# Designing a nanobody against a Paenibacillus multi-ubiquitin domain-containing protein

The target is a multi-ubiquitin domain-containing protein from Paenibacillus.

Target sequence, possibly a single domain: MKPEDQEKDKNVQIFVNARPKTVEKKKLSYREVVELAFGSFDPNPSVVYTVTYSKGINDAKGSLVDGKDVMVHIGMVFHVTKTDKS

Starting nanobody, numbered sequentially along the chain: EVQLVESGGGVVQPGGSLRLSCVASRIVLRYLEMAWYRQTPGNQRDWLATIESSGATKYADSVKGRFTVSRDNAKNTVYLQMNSLRPEDTALYYCRDMNNLYWGQGTLVTVSS

Co-folded model of the target and the binder:
């Protein structure tokens, strides 16, 4: 079994803001999902990230808030918005 | 602040090669879809190549087989290897963060004898 094949078995494709992302099959935190969306996380308290998901395990959907995580599921869909209240 | 800085441009003879770099600060390129574009004066920016976060690549027909996009996630850098350069490749080359739609400042490539 080639390393890419074995690594592919550990990884799943999800979608963040309509773009495919390859991630490990594990829990993703709020901050990690924001980083997948934008490549960074702005710690400024005037910046608010809204994270929602669908097509989770057992077709789960909901919101992901700071300090929480969610188990990744193949084909899971995240939407991330950034609001600057400054 | 978030910045994309291209480098590696210069003057090269036809048939020559150049390697462009795009180094990011304040964003992690590993997670992002990145692309290279080029622009000549008075024209729109032309898409050349894309590299997805997975490492999958796509190329415009005009550069397929001559240009190779790659990434080094440890250095937070995306590269464009440009081989068999032609005078029509003369342009300002930009990297672009396709997730946030940010542009770099550009690096000039001139192909002339």
């Amino acid at each position: 079994m080639k390393p890419e094949d074995q690594e592919k078995d550990k990884n799943v494709q999800i979608f963040v803001n309509a773009r495919p992302k390859t991630v490990e099959k594990k829990k993703l935190s709020y901050r990690e999902v924001v980083e997948l969306a934008f490549g960074s996380f702005d710690p400024n308290p005037s910046v608010v990230y809204t994270v929602t998901y669908s097509k989770g395990i057992n077709d789960a959907k909901g919101s992901l808030v700071d300090g929480k995580d969610v188990m990744v599921h193949i084909g899971m869909v995240f939407h991330v918005t950034k609001t600057d209240k400054s | 602040e978030v910045q994309l800085v291209e480098s590696g441009g210069g003057v090269v003879q036809p048939g020559g090669s150049l390697r462009l770099s795009c180094v990011a600060s304040r964003i992690v390129l590993r997670y992002l879809e990145m692309a290279w574009y080029r622009q000549t004066p008075g024209n729109q920016r032309d898409w050349l190549a894309t590299i997805e976060s997975s490492g999958a690549t796509k190329y415009a027909d005009s550069v397929k087989g001559r240009f190779t996009v790659s990434r080094d996630n440890a250095k937070n850098t995306v590269y464009l290897q440009m081989n068999s350069l032609r005078p029509e490749d003369t342009a300002l080359y930009y990297c672009r963060d396709m997730n946030n739609l940010y542009w770099g400042q550009g690096t000039l490539v001139t192909v002339s004898s």

All structures and binding outcomes here are computed predictions, not laboratory measurements.

1. Binder Tyr31 lies in CDR1, the first binding loop, and has no assignable contacts because the starting design has no reliable placement on the target. Is Y31W predicted to improve on that design? No, it is a step backward. The variant with the larger aromatic ring cannot be placed reliably either, so contacts do not explain the loss.

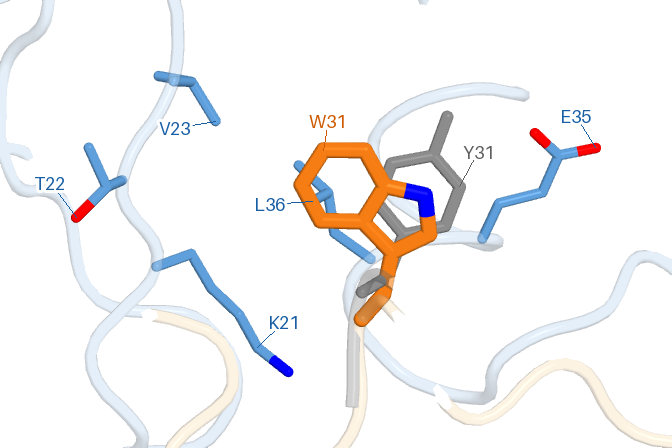
Y31W is shown with the old side chain in gray, the new one in orange, and target Lys21, Thr22, Val23, Glu35 and Leu36 in blue. In every panel, a dashed line is a polar contact in that particular model; the text goes by what most predictions agree on, which may be fewer bonds.

2. Binder Leu32, next along CDR1, also has no known partner. Is predicted binding better after L32S, or not? It is worse. Trading a hydrophobic side chain for a small polar one leaves the binding mode uncertain, and the cause of the decline with it.

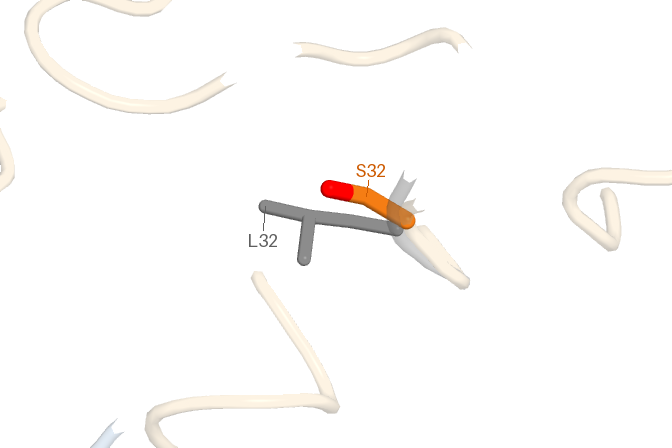
L32S is shown with the old binder overlaid on the new pose and no target residue near enough to draw.

3. Y31N exchanges the ring of binder Tyr31, whose contacts remain undefined, for a short amide. Would the variant be expected to bind more weakly than the running best, or more strongly? More weakly, most likely. No dependable interface emerges to explain why, and the starting design remains the running best.

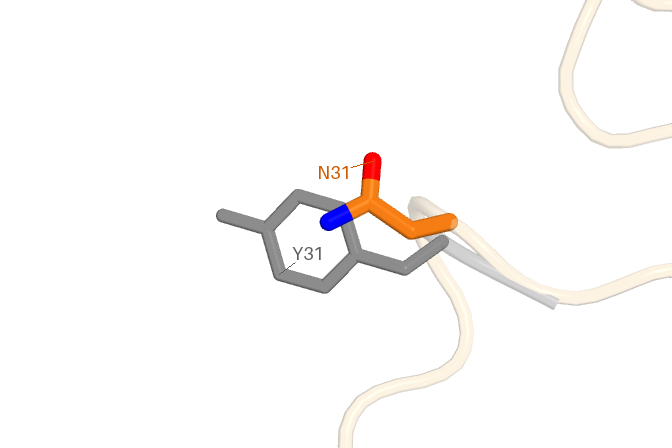
Y31N is shown with the old binder superimposed on the new pose and no target residue within drawing range.

4. V28N puts a polar amide in place of binder Val28, a hydrophobic CDR1 residue with no established contacts. Does predicted binding go up, go down or stay flat? Up, and V28N is carried forward. The nanobody now has a defined pose, in which the backbone of Asn28 hydrogen-bonds to the backbone of target Gly39, just past a helix. Since that bond uses no side-chain atoms, asparagine may help by allowing a loop shape that the branched valine disfavors.

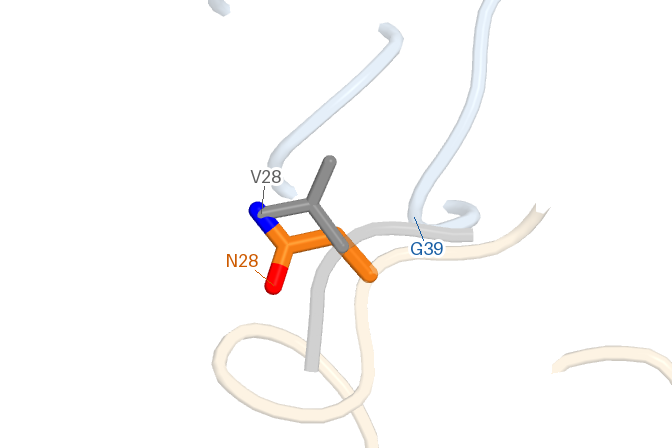
V28N is shown beside target Gly39.

5. In the running best, binder Leu32 rests against target Phe38 at the end of the helix. Does the L32F variant gain or lose predicted affinity? It loses affinity, and its placement becomes uncertain. Two aromatic rings can pack well together, but a rigid, bulkier ring may not fit the space available here.

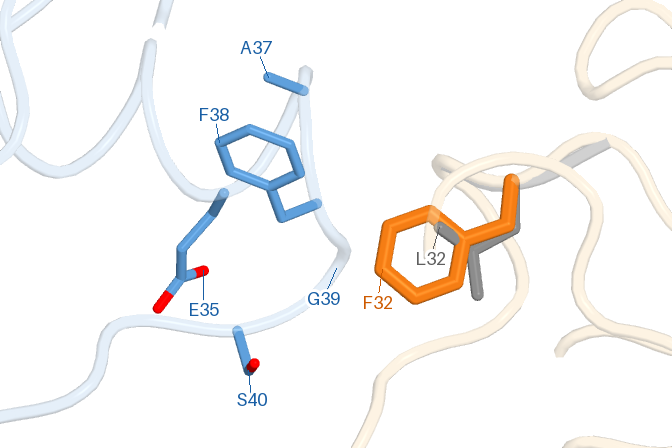
L32F is overlaid on the earlier pose, with target Glu35, Ala37, Phe38, Gly39 and Ser40.

6. Binder Tyr31 now lies against target Leu36 and Gly39, while its backbone hydrogen-bonds to target Lys21. Is Y31S predicted to be an improvement on the running best? No, it is a large step backward, and the defined pose disappears. Serine could still make the backbone bond in principle, so the likelier cost is the packing surface of the ring.

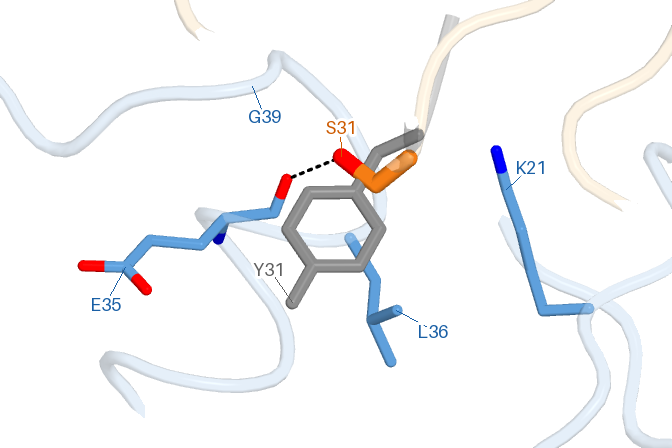
Y31S is shown with target Lys21, Glu35, Leu36 and Gly39.

7. Binder Leu32 contacts target Phe38, and binder Ser53 in CDR2 only grazes target Pro20 and Lys21. Is modelled binding better after L32V + S53D, or not? It is about unchanged, and neither replacement is kept. Asp53 forms a salt bridge with Lys21 and binder Asn99 gains a hydrogen bond to target Arg19, but the shorter Val32 scarcely reaches target Phe38 and Gly39. The polar gains may offset the thinner packing, though this trial cannot separate the two replacements.

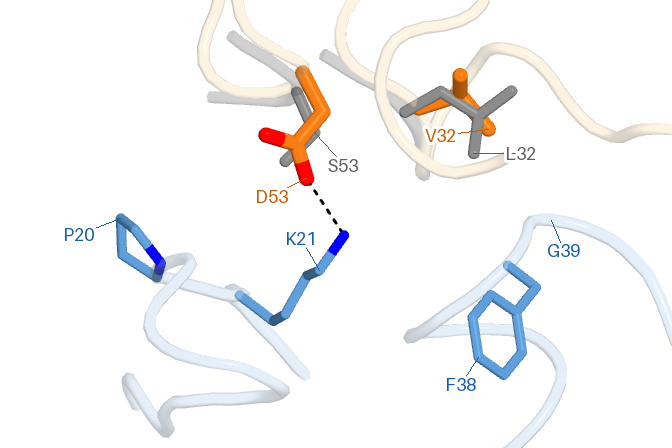
L32V + S53D is shown with target Pro20, Lys21, Phe38 and Gly39.

8. L32M swaps the binder leucine that meets target Phe38 for a more flexible hydrophobic residue. Would predicted binding be weaker or stronger? Probably neither, so Leu32 stays. Met32 lies against target Phe38 and Gly39, but binder Tyr31 loses its packing with Gly39, and binder Asn99 loses its hydrogen bond to the backbone of target Ala37. Methionine seems to redistribute contacts without a net benefit.

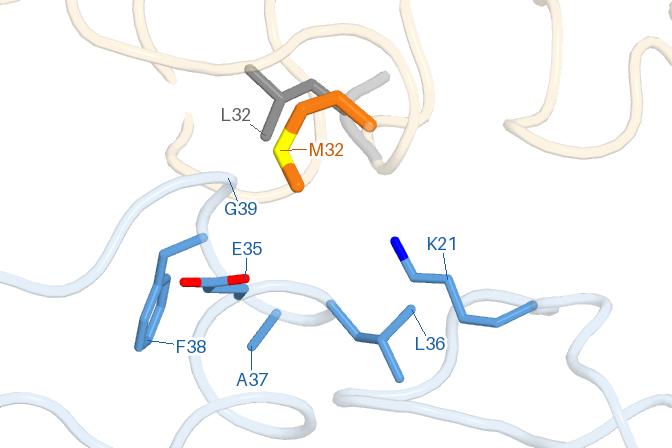
L32M is shown with target Lys21 and the stretch from Glu35 to Gly39.

9. Binder Ser53 brushes target Pro20 and Lys21, while binder Asn99 in CDR3 leans on target Arg19 and hydrogen-bonds to the backbone of target Ala37. Up, down or flat: where does S53G + N99G send predicted binding? Sharply down, with no reliable pose remaining. Glycine removes the amide at 99 and may loosen both loops, but the loss cannot be assigned to either replacement alone.

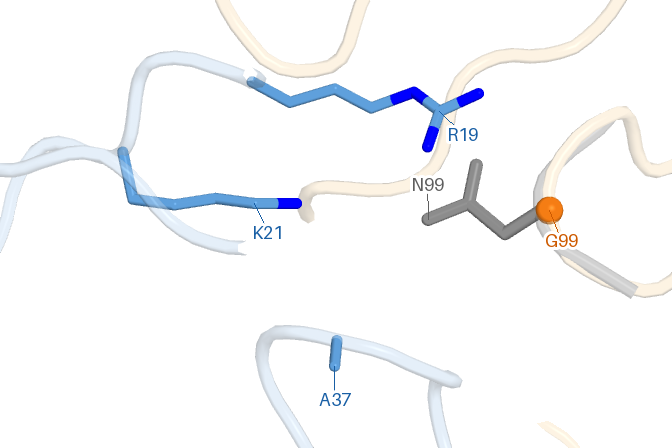
N99G is overlaid on the earlier pose, with target Arg19, Lys21 and Ala37.

10. Binder Tyr31 contacts target Lys21, Leu36 and Gly39, and binder Asn100 in CDR3 sits against target Phe38 and hydrogen-bonds to its backbone. Does Y31E + N100K gain or lose computed affinity? It loses a great deal, and the variant cannot be placed with confidence. Both replacements bring a charge into a packed position, where shedding water could be costly. Either or both may be responsible.

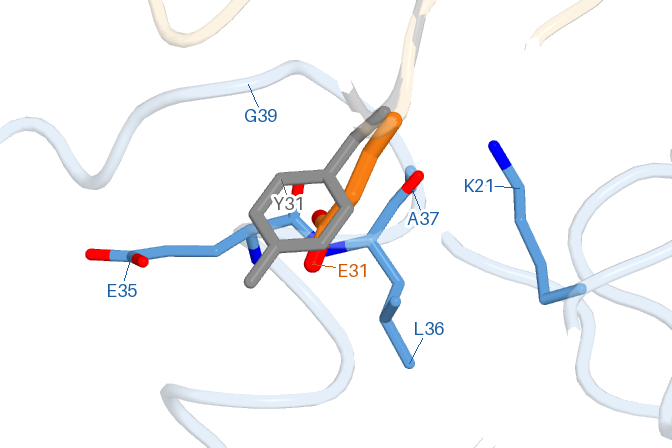
Y31E is overlaid on the earlier pose, with target Lys21, Glu35, Leu36, Ala37 and Gly39.

11. Binder Asn99 and Asn100 hydrogen-bond to the target backbone at Ala37 and Phe38, and rest on target Arg19 and Phe38, respectively. Is N99S + N100L predicted to improve on the running best? No, it falls far behind and has no clear binding mode. Serine may be too short to reach the helix end, and a leucine side chain cannot form hydrogen bonds, but their separate effects are unknown.

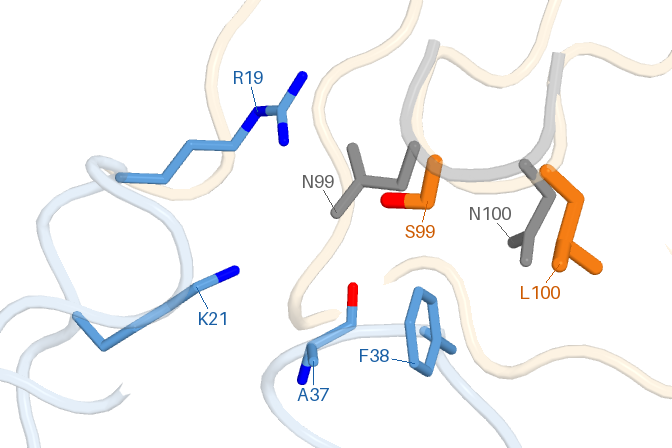
N99S + N100L is overlaid on the earlier pose, with target Arg19, Lys21, Ala37 and Phe38.

12. Binder Ser53 makes only glancing contact with target Pro20 and Lys21. Is predicted binding better after S53R, or not? It is much worse, and the pose is no longer dependable. A long, positive side chain near target Lys21 and Arg19 plausibly causes repulsion or crowding. That would fit the tolerance for a short, negative aspartate in trial 7.

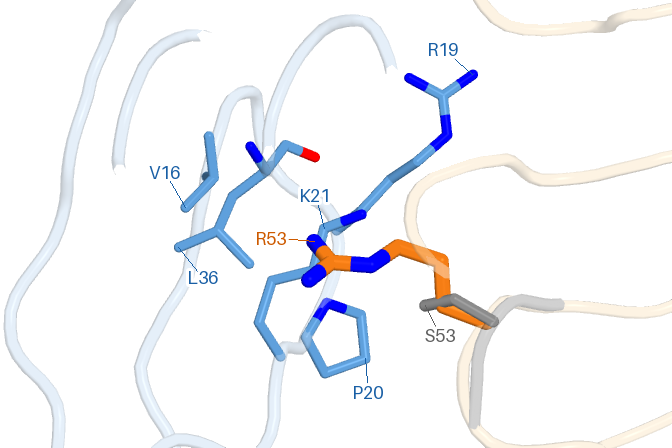
S53R is overlaid on the earlier pose, with target Val16, Arg19, Pro20, Lys21 and Leu36.

13. Y31R replaces the binder tyrosine that lies on target Leu36 and Gly39 and bonds through its backbone to target Lys21. Should weaker or stronger binding be expected? Far weaker, most likely, and no settled pose remains. Arginine probably substitutes poorly for the ring against Leu36, and its charge may be unwelcome beside Lys21.

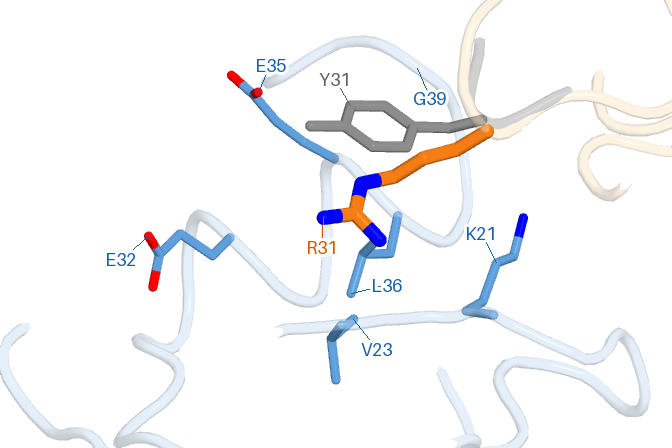
Y31R is overlaid on the earlier pose, with target Lys21, Val23, Glu32, Glu35, Leu36 and Gly39.

14. Binder Ser54 in CDR2 has no consistent contact with the target. Is predicted binding up, down or flat after S54E? Up by a large margin, and S54E joins V28N in the running best. Glu54 lies along target Lys21 and Thr22 and hydrogen-bonds to both the backbone and the side chain of Thr22. Binder Glu33 also gains packing against target Arg19. Glutamate apparently reaches a strand that serine cannot, and its negative charge may suit this positive patch.

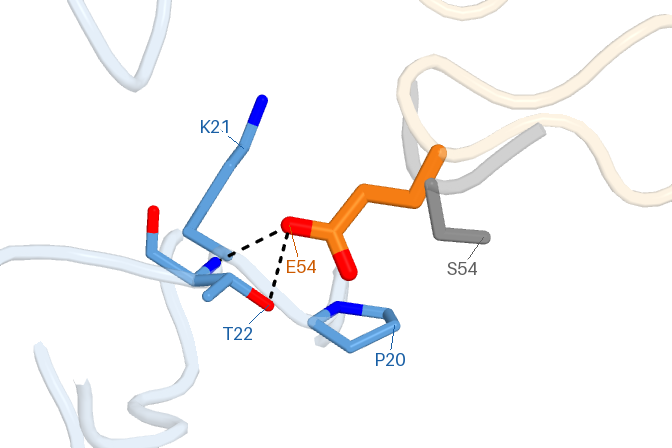
S54E is shown with target Pro20, Lys21 and Thr22.

15. Binder Asn99 still rests on target Arg19 and hydrogen-bonds to the backbone of target Ala37. Does N99Y gain or lose predicted affinity? It loses heavily, and the interface becomes uncertain. Tyrosine is probably too bulky to reproduce the amide's bonding geometry. Unlike the earlier paired replacements, this one shows that position 99 is sensitive by itself.

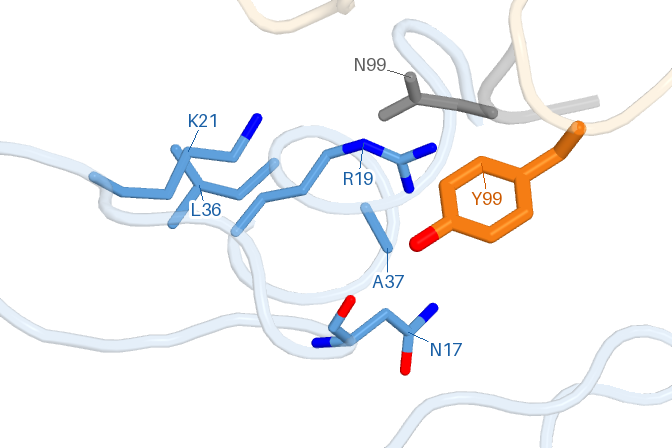
N99Y is overlaid on the earlier pose, with target Asn17, Arg19, Lys21, Leu36 and Ala37.

16. Binder Tyr31 now packs against target Glu35 as well as Leu36 and Gly39, and keeps its backbone bond to target Lys21. Is Y31Q a predicted improvement on the running best? No, it is a major setback, leaving no trustworthy pose. A flexible amide presumably cannot supply the broad, flat surface that tyrosine lays against the helix.

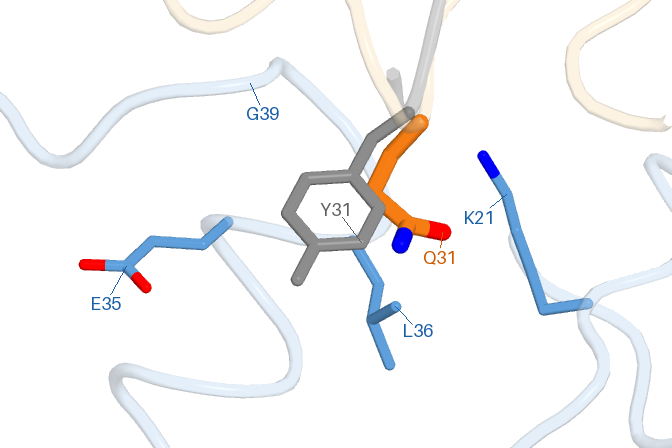
Y31Q is overlaid on the earlier pose, with target Lys21, Glu35, Leu36 and Gly39.

17. Binder Glu33 in CDR1 packs against target Arg19 and forms a salt bridge with it, while binder Tyr102 in CDR3 only skims target Lys82. Is computed binding better after E33D + Y102S, or not? Better, yes, and both replacements are kept. Asp33 retains the salt bridge without the packing, and Ser102 makes no lasting contact. A shorter acid might hold the bridge with less loss of flexibility, but the contacts do not clearly explain the gain, and neither replacement is tested alone.

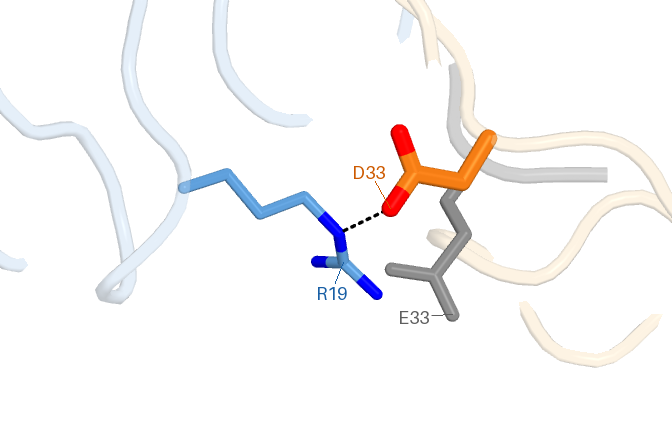
E33D is shown with target Arg19.

The overall best design is V28N + E33D + S54E + Y102S. It is predicted to bind far better than the starting nanobody, with a confidently modelled interface.

Final sequence: EVQLVESGGGVVQPGGSLRLSCVASRINLRYLDMAWYRQTPGNQRDWLATIESEGATKYADSVKGRFTVSRDNAKNTVYLQMNSLRPEDTALYYCRDMNNLSWGQGTLVTVSS

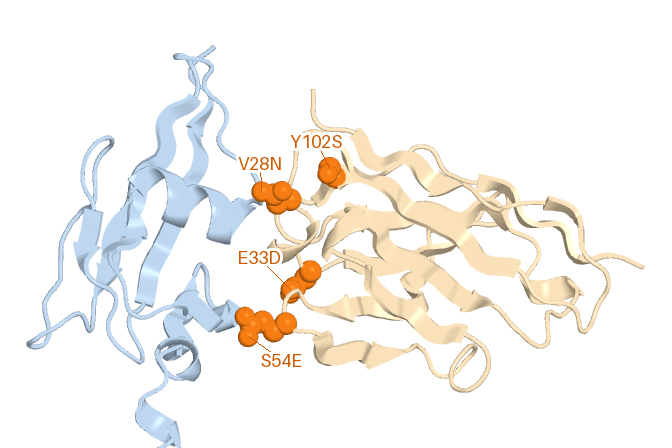
The whole final complex is shown with the target in pale blue, the binder in pale orange, and the side chains that differ from the start as orange spheres.

The predictions favor a binder that grips two parts of this target together: the strand from Arg19 to Thr22, and the helix end and adjoining loop from Glu35 to Gly39. Along the strand, they favor well-placed acidic side chains. Binder Glu54, the largest predicted gain, hydrogen-bonds to target Thr22 and lies against Pro20 and Lys21. Binder Asp33 pairs with target Arg19, which also hydrogen-bonds to binder Asn99 and to the backbone of binder Met98.

At the helix end, the predictions favor tyrosine at binder position 31 and a medium-sized, nonaromatic hydrophobic residue, leucine or methionine, at 32. They favor asparagine at 28, where the backbone meets target Gly39, and keeping the asparagines at 99 and 100 that bond to the target backbone, although position 100 is tested only in pairs. Binder Ile27 also rests on Gly39, but like Met98 it is never varied.

The predictions argue against exchanging binder Tyr31 for polar or charged residues or even tryptophan, against serine or phenylalanine at 32, against arginine at 53 beside the target's positive strand, and against giving up the compact CDR3 amides that hold the end of the helix.